Q: The target is a bacterial transcription regulator PadR N-terminal domain-containing protein.

Target sequence: MNAIRILRPPVFHILLALAARERHGLGIAKAVDEATEGAVQLGPGTLYRSLKEMLRDGLVAETSPPSSEADPRRRYYRITDAGREAARAEAARLARVVDVAREALAVPEGL

Starting binder: DEEEEEEEEERLERKLEWNIRQFVEARPLIIETVEELQRVLQEEDFSEEEARSILSEIQEFLDFYFYEREQIFNLIQRLREVRQ

Predicted starting complex, target first:
């Protein structure tokens, strides 16, 4: 993949939550809230619409519930290889954004 | 400490507002999805796979609905404790 792709924040955070393990929808929302210490909170509307987009784009896939899941009908999601690649690309992009921000906000010494 | 307690109260108030909004907004999502299931089941040759997928979506919205209700109860209690 040679093109830079910007992920919407919900998409990026969902991918990170699923990189750790497969999860059902509420589990994804809880993982994102915990990982961002509440800075990113996904409601059911935003989460579901994002998951539908990510399924369509092949970034995530549905998977069988784990044996620990009490309801065998509950829908679980997993990250795909394409999803991992997209998440890594976005992380690299954000690292560059942080560098730019640090330079822009720094006070020049000795100008 | 007073500044940290005031910041904590404000944080809890924002969390409560968010959770109430999600709780309220979950209702139309559940209703719309149930209505979608009704439309699919009206077809004589409906897809069982499609119907099951819609039922799974309803379950996801119900999971959020009951989770938000529990969070609201907990946040109300915590806010009362902070404001004493």

A: Every structure and binding outcome here comes from computation, and none has been measured.

Q: What do Gln59Glu and Phe64Glu do in the binder's second helix?

A: They are predicted to impair binding severely. Binder Gln59 only grazes the target, but Phe64 rests against target Gly25, Leu26, Ala29, Pro44 and Leu47. The mutant has no reliable modelled placement. A charge is probably costly on that nonpolar patch, though the two substitutions cannot be judged separately.

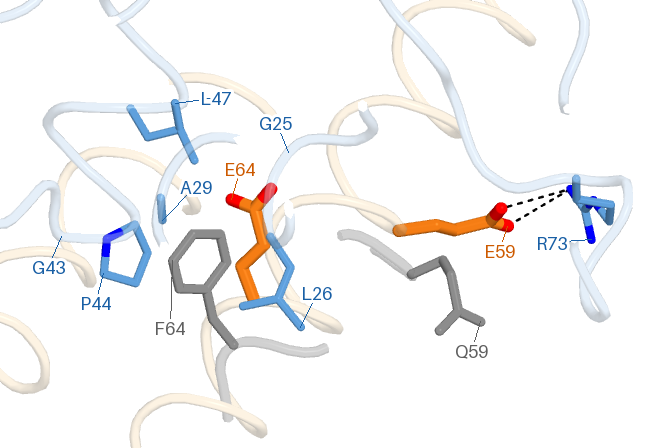
Phe64Glu and Gln59Glu near target Leu26, Pro44, Leu47 and Arg73, with old side chains in gray, new ones in orange and target residues in blue. Dashes in these pictures mark polar contacts in a single prediction; the description keeps to bonds found in a majority of the models.

Q: How about Gln22Ser in the first helix, with Glu57Ile in the second?

A: The modelled interaction gets much weaker. Binder Ile57 still leans on target Tyr48 and also meets Arg75, but cannot make the hydrogen bond that Glu57 has with Tyr48. Ser22, like Gln22, hardly reaches the target. Binder Leu29 moves from target Pro44 to Gly45 and Arg49, and binder Ser56 loses its hydrogen bond to the target's Arg73 backbone, suggesting that the whole fit shifts.

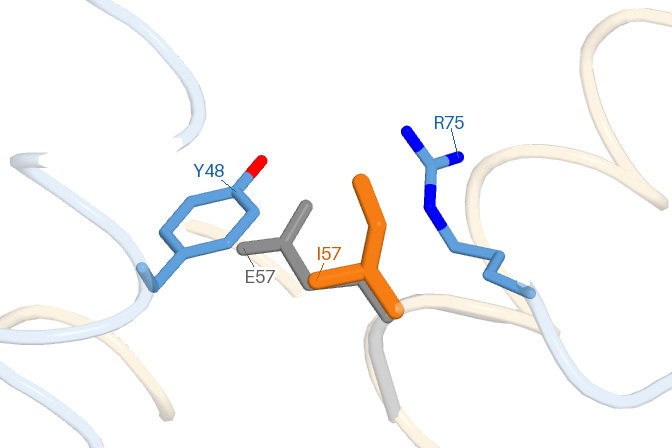
Glu57Ile beside target Tyr48 and Arg75.

Q: And Ser56Arg with Glu60Asn?

A: Predicted binding is about the same. Binder Arg56 trades the hydrogen bond to target Arg73 for a salt bridge with target Glu62. Asn60 leaves target Tyr77 to hydrogen-bond with the Arg75 backbone, while binder Glu57 switches from Tyr48 to Tyr77. These polar exchanges seem to cancel, and the starting design remains the current lead.

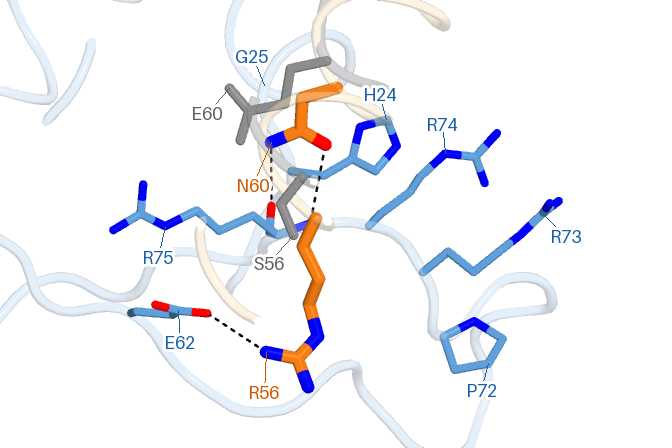
Ser56Arg and Glu60Asn among target Glu62, Arg73, Arg74 and Arg75.

Q: What happens with Gln59Glu, Phe64Met and Tyr67Ile?

A: This mutant is predicted to bind far worse, and its position on the target is uncertain. It removes the binder's Phe64 and Tyr67 rings, which both touch target Leu26, with Tyr67 also lying against Lys30. Methionine and isoleucine are hydrophobic too, so the shape of the rings may matter.

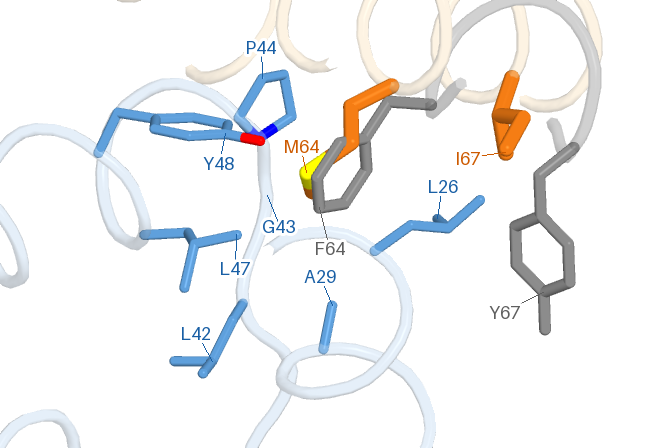
Phe64Met and Tyr67Ile near target Leu26, Ala29, Pro44 and Leu47.

Q: What about Leu29Thr, Phe64Trp and Tyr67Leu?

A: Together they are expected to reduce affinity sharply. No dependable arrangement of the complex emerges. Tryptophan may be too bulky for the site that binder Phe64 fills, but the mutant also alters the binder side chains covering target Pro44 and Lys30, so the cause is open.

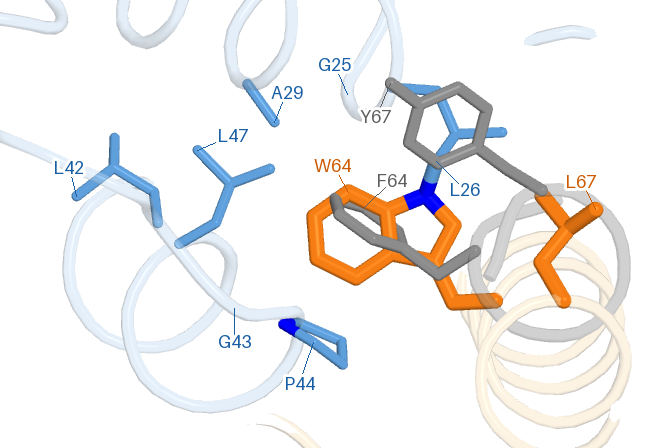
Phe64Trp and Tyr67Leu near target Gly25, Leu26, Ala29 and Pro44.

Q: How does the binder fare with Leu29Ile, Glu57Phe and Phe64Leu?

A: The substitutions are predicted to destabilize the complex greatly, leaving no trustworthy binding geometry. Binder Phe57 cannot reproduce the side-chain hydrogen bond to target Tyr48, while positions 29 and 64, which both touch target Pro44, change shape. A greasier face is apparently not enough.

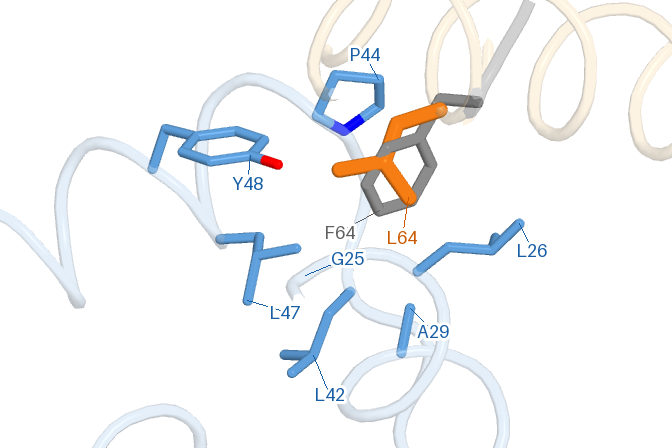
Phe64Leu near target Leu26, Ala29, Pro44 and Leu47.

Q: And histidines, as in Glu60His and Phe64His?

A: The modelled interaction becomes far weaker. In the current lead, binder Glu60 hydrogen-bonds to target Tyr77, but the mutant's contacts are too uncertain to describe. Histidine keeps a flat ring at binder position 64, yet a smaller, more polar one that plausibly suits target Leu26 and Leu47 less well.

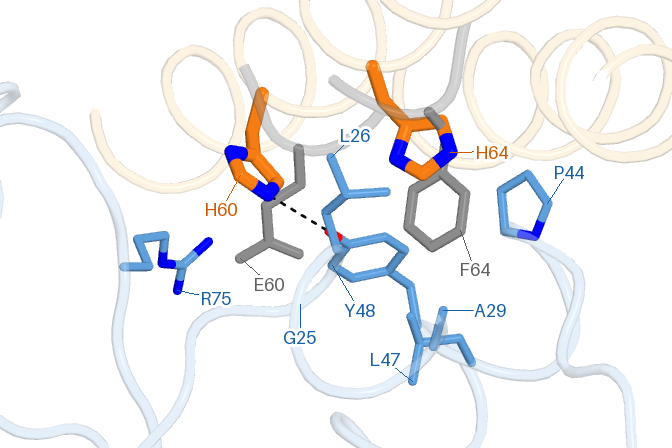
Phe64His and Glu60His near target Leu26, Pro44, Tyr48 and Arg75.

Q: What follows from Glu57Gln, Phe61Ala and Phe64Tyr?

A: A large loss of affinity is expected. Binder Tyr64 occupies roughly the old site, but Ala61 lacks the ring that lies against target Pro44 and Tyr48. Backbone hydrogen bonds now link binder Gln57 and Ala61 to Tyr48, while binder Ser53 loses its bonds to target Arg75. The new bonds seem poor compensation for those losses.

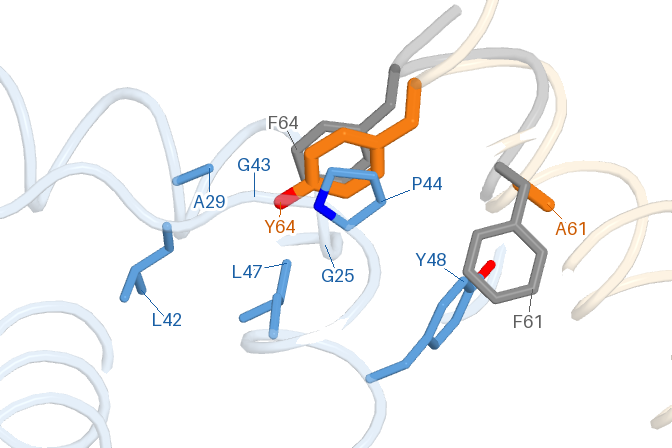
Phe64Tyr and Phe61Ala near target Ala29, Pro44, Leu47 and Tyr48.

Q: What do Trp18Phe, Phe64Tyr and Tyr67Asn do?

A: They are predicted to impair binding heavily, and the binder finds no convincing placement. Its Trp18 normally covers target Gln41 and Gly43, and its Tyr67 covers target Leu26 and Lys30. Shrinking both probably costs buried surface, while Tyr64 adds a hydroxyl to a nonpolar site.

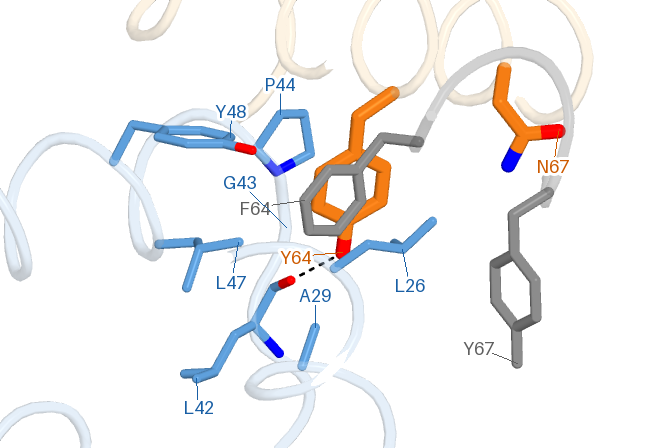
Phe64Tyr and Tyr67Asn near target Leu26, Ala29, Pro44 and Leu47.

Q: How about Trp18Arg with Glu57Tyr?

A: The mutant is predicted to bind much worse, with no well-defined pose. A flexible, charged side chain replaces the binder's broad ring over target Gln41 and Gly43, and a bulky ring replaces the glutamate beside target Tyr48. Either could be responsible.

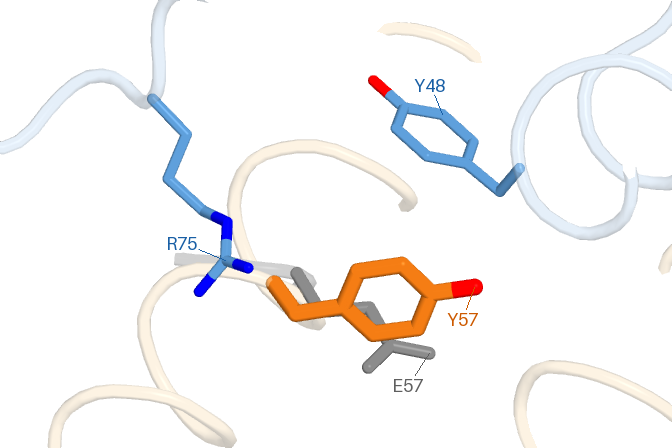
Glu57Tyr beside target Tyr48 and Arg75.

Q: And Glu57Arg with Gln59Val?

A: This pair is predicted to improve binding, and the mutant becomes the current lead. Binder Arg57 keeps contact with target Tyr48 but loses the hydrogen bond, and it sits near the like charge of target Arg75. Val59 only brushes the target's Asp71, Arg73 and Arg74, while binder Phe64 gains contact with target Gly43. These contacts do not clearly explain the gain, though they suggest that the Tyr48 hydrogen bond is dispensable.

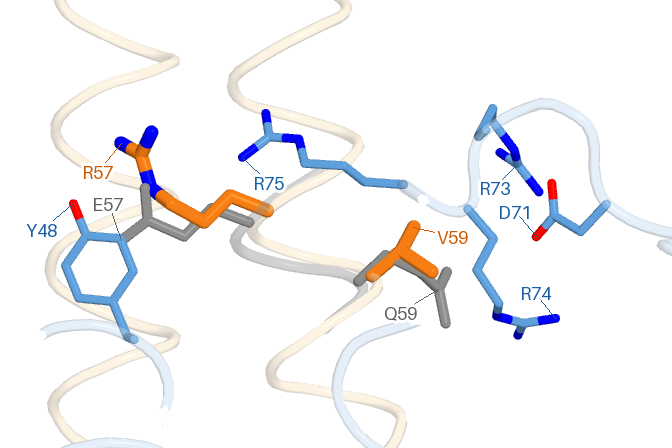
Glu57Arg and Gln59Val near target Tyr48, Asp71, Arg73, Arg74 and Arg75.

Q: On that background, what about Ser56Ala and Tyr67Trp?

A: Expected affinity hardly changes, so the current lead stays. Binder Ala56 still touches target Arg75 but has no hydroxyl for the Arg73 backbone. Trp67 covers target Leu26 and Lys30 just as tyrosine does, which suggests that this spot accepts either large ring.

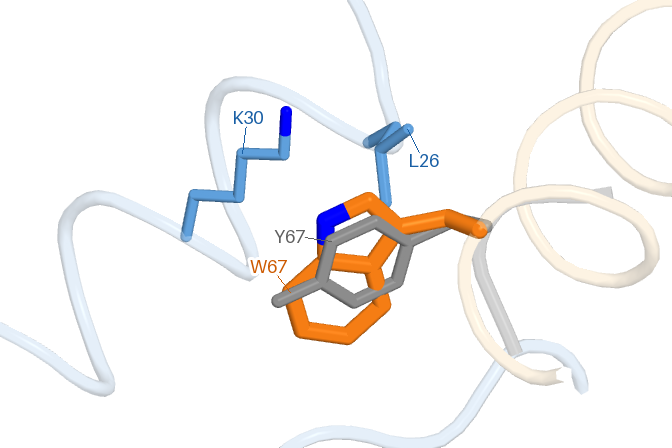
Tyr67Trp against target Leu26 and Lys30.

Q: What happens with Gln22Phe, Asp45Gly and Ser56Ala?

A: The complex is predicted to be strongly destabilized, and no reliable pose results. In the current lead, binder Gln22 touches target Gly43, while binder Asp45 lies in a loop with no lasting target contact. Ala56 is tolerated in the previous mutant, so suspicion falls on the new ring or on a loop loosened by glycine.

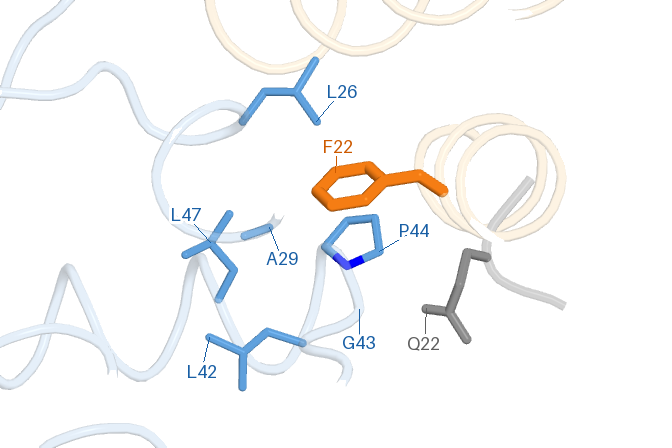
Gln22Phe near target Leu42, Gly43, Pro44 and Leu47.

Q: And Lys15Arg with Ser56Ala?

A: The modelled interaction stays about as strong, and neither substitution is kept. Binder Arg15, in the first helix, forms a salt bridge with target Asp33, where lysine has no steady contact. Ala56 again loses the hydrogen bond to target Arg73. The effects may offset each other, or both may be small.

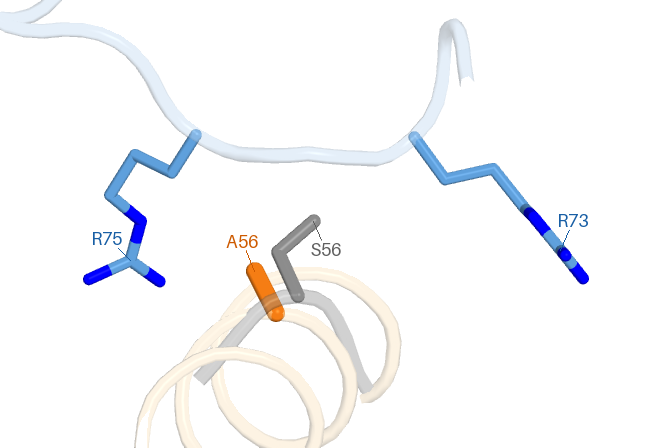
Ser56Ala beside target Arg73 and Arg75.

Q: What do Arg11Tyr, Lys15Arg and Gln22Phe do together?

A: They are expected to enhance affinity, and all three join Arg57 and Val59 in the current lead. Binder Phe22 spreads across target Gln41, Leu42, Gly43 and Pro44, Arg15 pairs with target Asp33, and Tyr11 makes no steady contact. Binder Glu25 now touches target Pro44 and hydrogen-bonds to the Gly45 backbone, although Trp18 loses target Gly43 and Phe64 loses target Gly25.

Glycine leaves its backbone open to a flat ring, so Phe22 plausibly contributes, but no mutant isolates it. Its fit here points to binder Gly45, or that particular combination, as the trouble in the earlier Phe22 mutant.

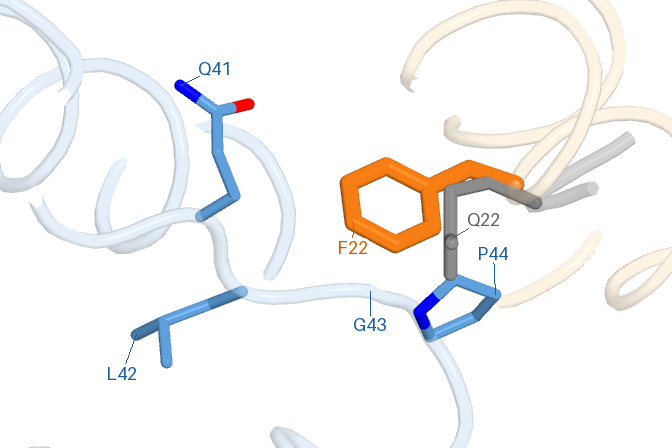
Gln22Phe against target Gln41, Leu42, Gly43 and Pro44.

Q: How about Phe23His, Ser53Asn and Phe64Leu?

A: Predicted binding is far worse. Binder Leu64 retains target Leu26, Pro44 and Leu47 but misses Ala29 and Gly43. Asn53 scarcely reaches target Arg75, to which serine hydrogen-bonds, and His23 stays off the interface. Binder Glu25 also loses its contacts. New hydrogen bonds from binder Tyr11 to the target's Glu37 backbone and from Arg57 to target Tyr48 apparently cannot make up for this.

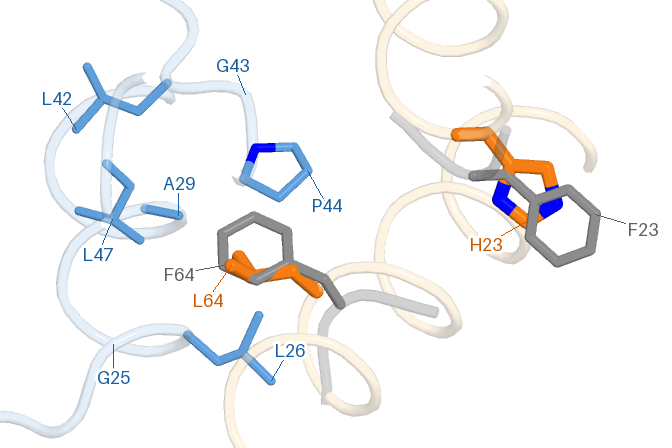
Phe64Leu and Phe23His, with target Leu26, Ala29, Gly43, Pro44 and Leu47.

Q: And Arg15Asn, Phe22Tyr and Val59Ile?

A: The modelled interaction gets weaker. Binder Tyr22 keeps the ring's contacts and adds a hydrogen bond to the target's Gln41 backbone, and Ile59 settles against target Arg73. Asn15, however, is short and neutral, and the salt bridge to target Asp33 disappears. That is the most visible loss, though the other substitutions may carry costs too.

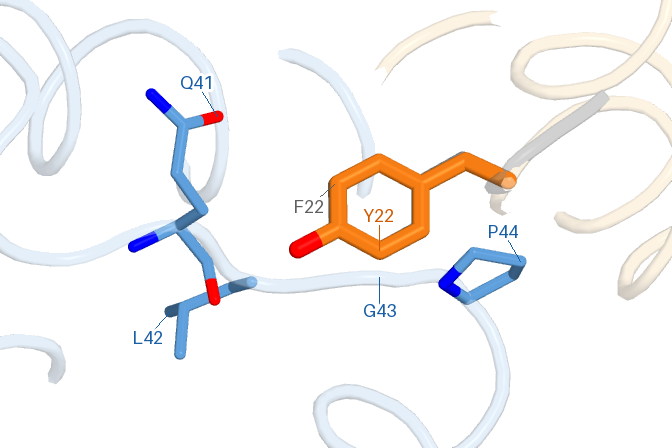
Phe22Tyr against target Gln41, Leu42, Gly43 and Pro44.

Q: What about Leu55Phe with Ser56Arg?

A: This mutant is predicted to bind worse than the current lead. Binder Phe55 gains contact with target Arg73, but Arg56 gives up the hydrogen bond to that residue's backbone, and binder Glu60 no longer packs against target Tyr77. Arg56 also lacks the salt bridge to target Glu62 that it makes in the earlier, neutral mutant, so its charge may be less welcome beside target Arg75 here.

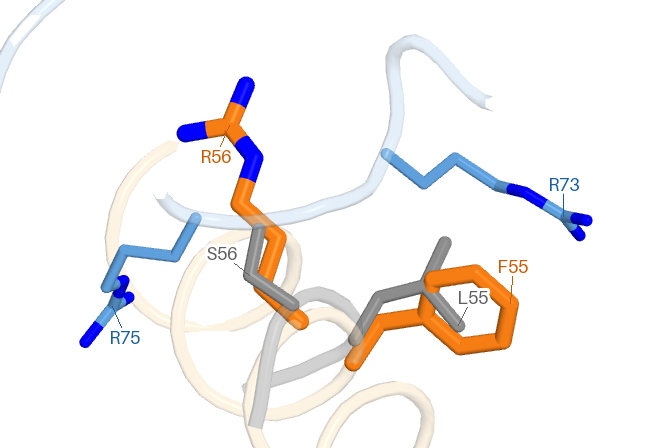
Ser56Arg and Leu55Phe beside target Arg73 and Arg75.

Q: Which design is best overall?

A: It is the one carrying Arg11Tyr, Lys15Arg, Gln22Phe, Glu57Arg and Gln59Val. It is predicted to bind far better than the starting design, with a confidently modelled interface.

Final binder: DEEEEEEEEEYLERRLEWNIRFFVEARPLIIETVEELQRVLQEEDFSEEEARSILSRIVEFLDFYFYEREQIFNLIQRLREVRQ

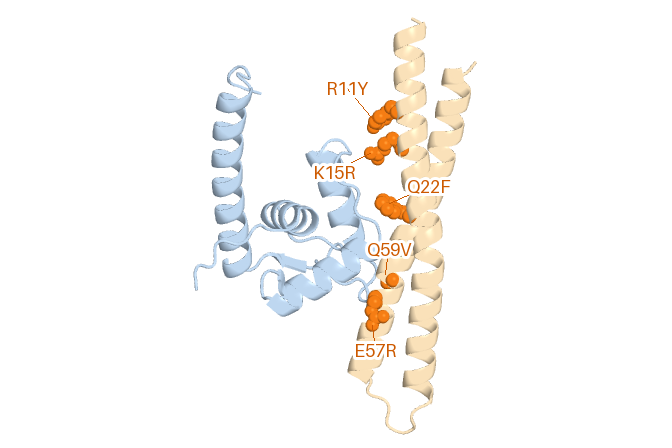
The whole final complex, with the target in pale blue, the binder in pale orange and the side chains that differ from the start as orange spheres.

Q: What does this target want from a binder?

A: The predictions favor aromatic and hydrophobic cover around target Leu26 and Pro44. Binder Phe64 sits at the center, against target Leu26, Ala29, Gly43, Pro44 and Leu47. Binder Phe61 and Leu29 share Pro44, Trp18 and Phe22 cover the loop at target Gln41, and tyrosine or tryptophan at binder position 67 lies over target Leu26 and Lys30.

Around that core, they favor matched polar partners: binder Arg15 with target Asp33, binder Glu25 with the target's Gly45 backbone, binder Ser53 with target Arg75, binder Glu60 with target Tyr77, and binder Asp63 with target Arg74. Binder position 57 does well with arginine against target Tyr48, and position 56 accepts serine or alanine.

They disfavor replacing binder Phe64: every mutant that does so is predicted to bind far worse, although each carries other substitutions. With the same caveat, they argue against removing the large rings at binder positions 18, 61 and 67, putting isoleucine or an aromatic residue at 57, and placing glycine at loop position 45.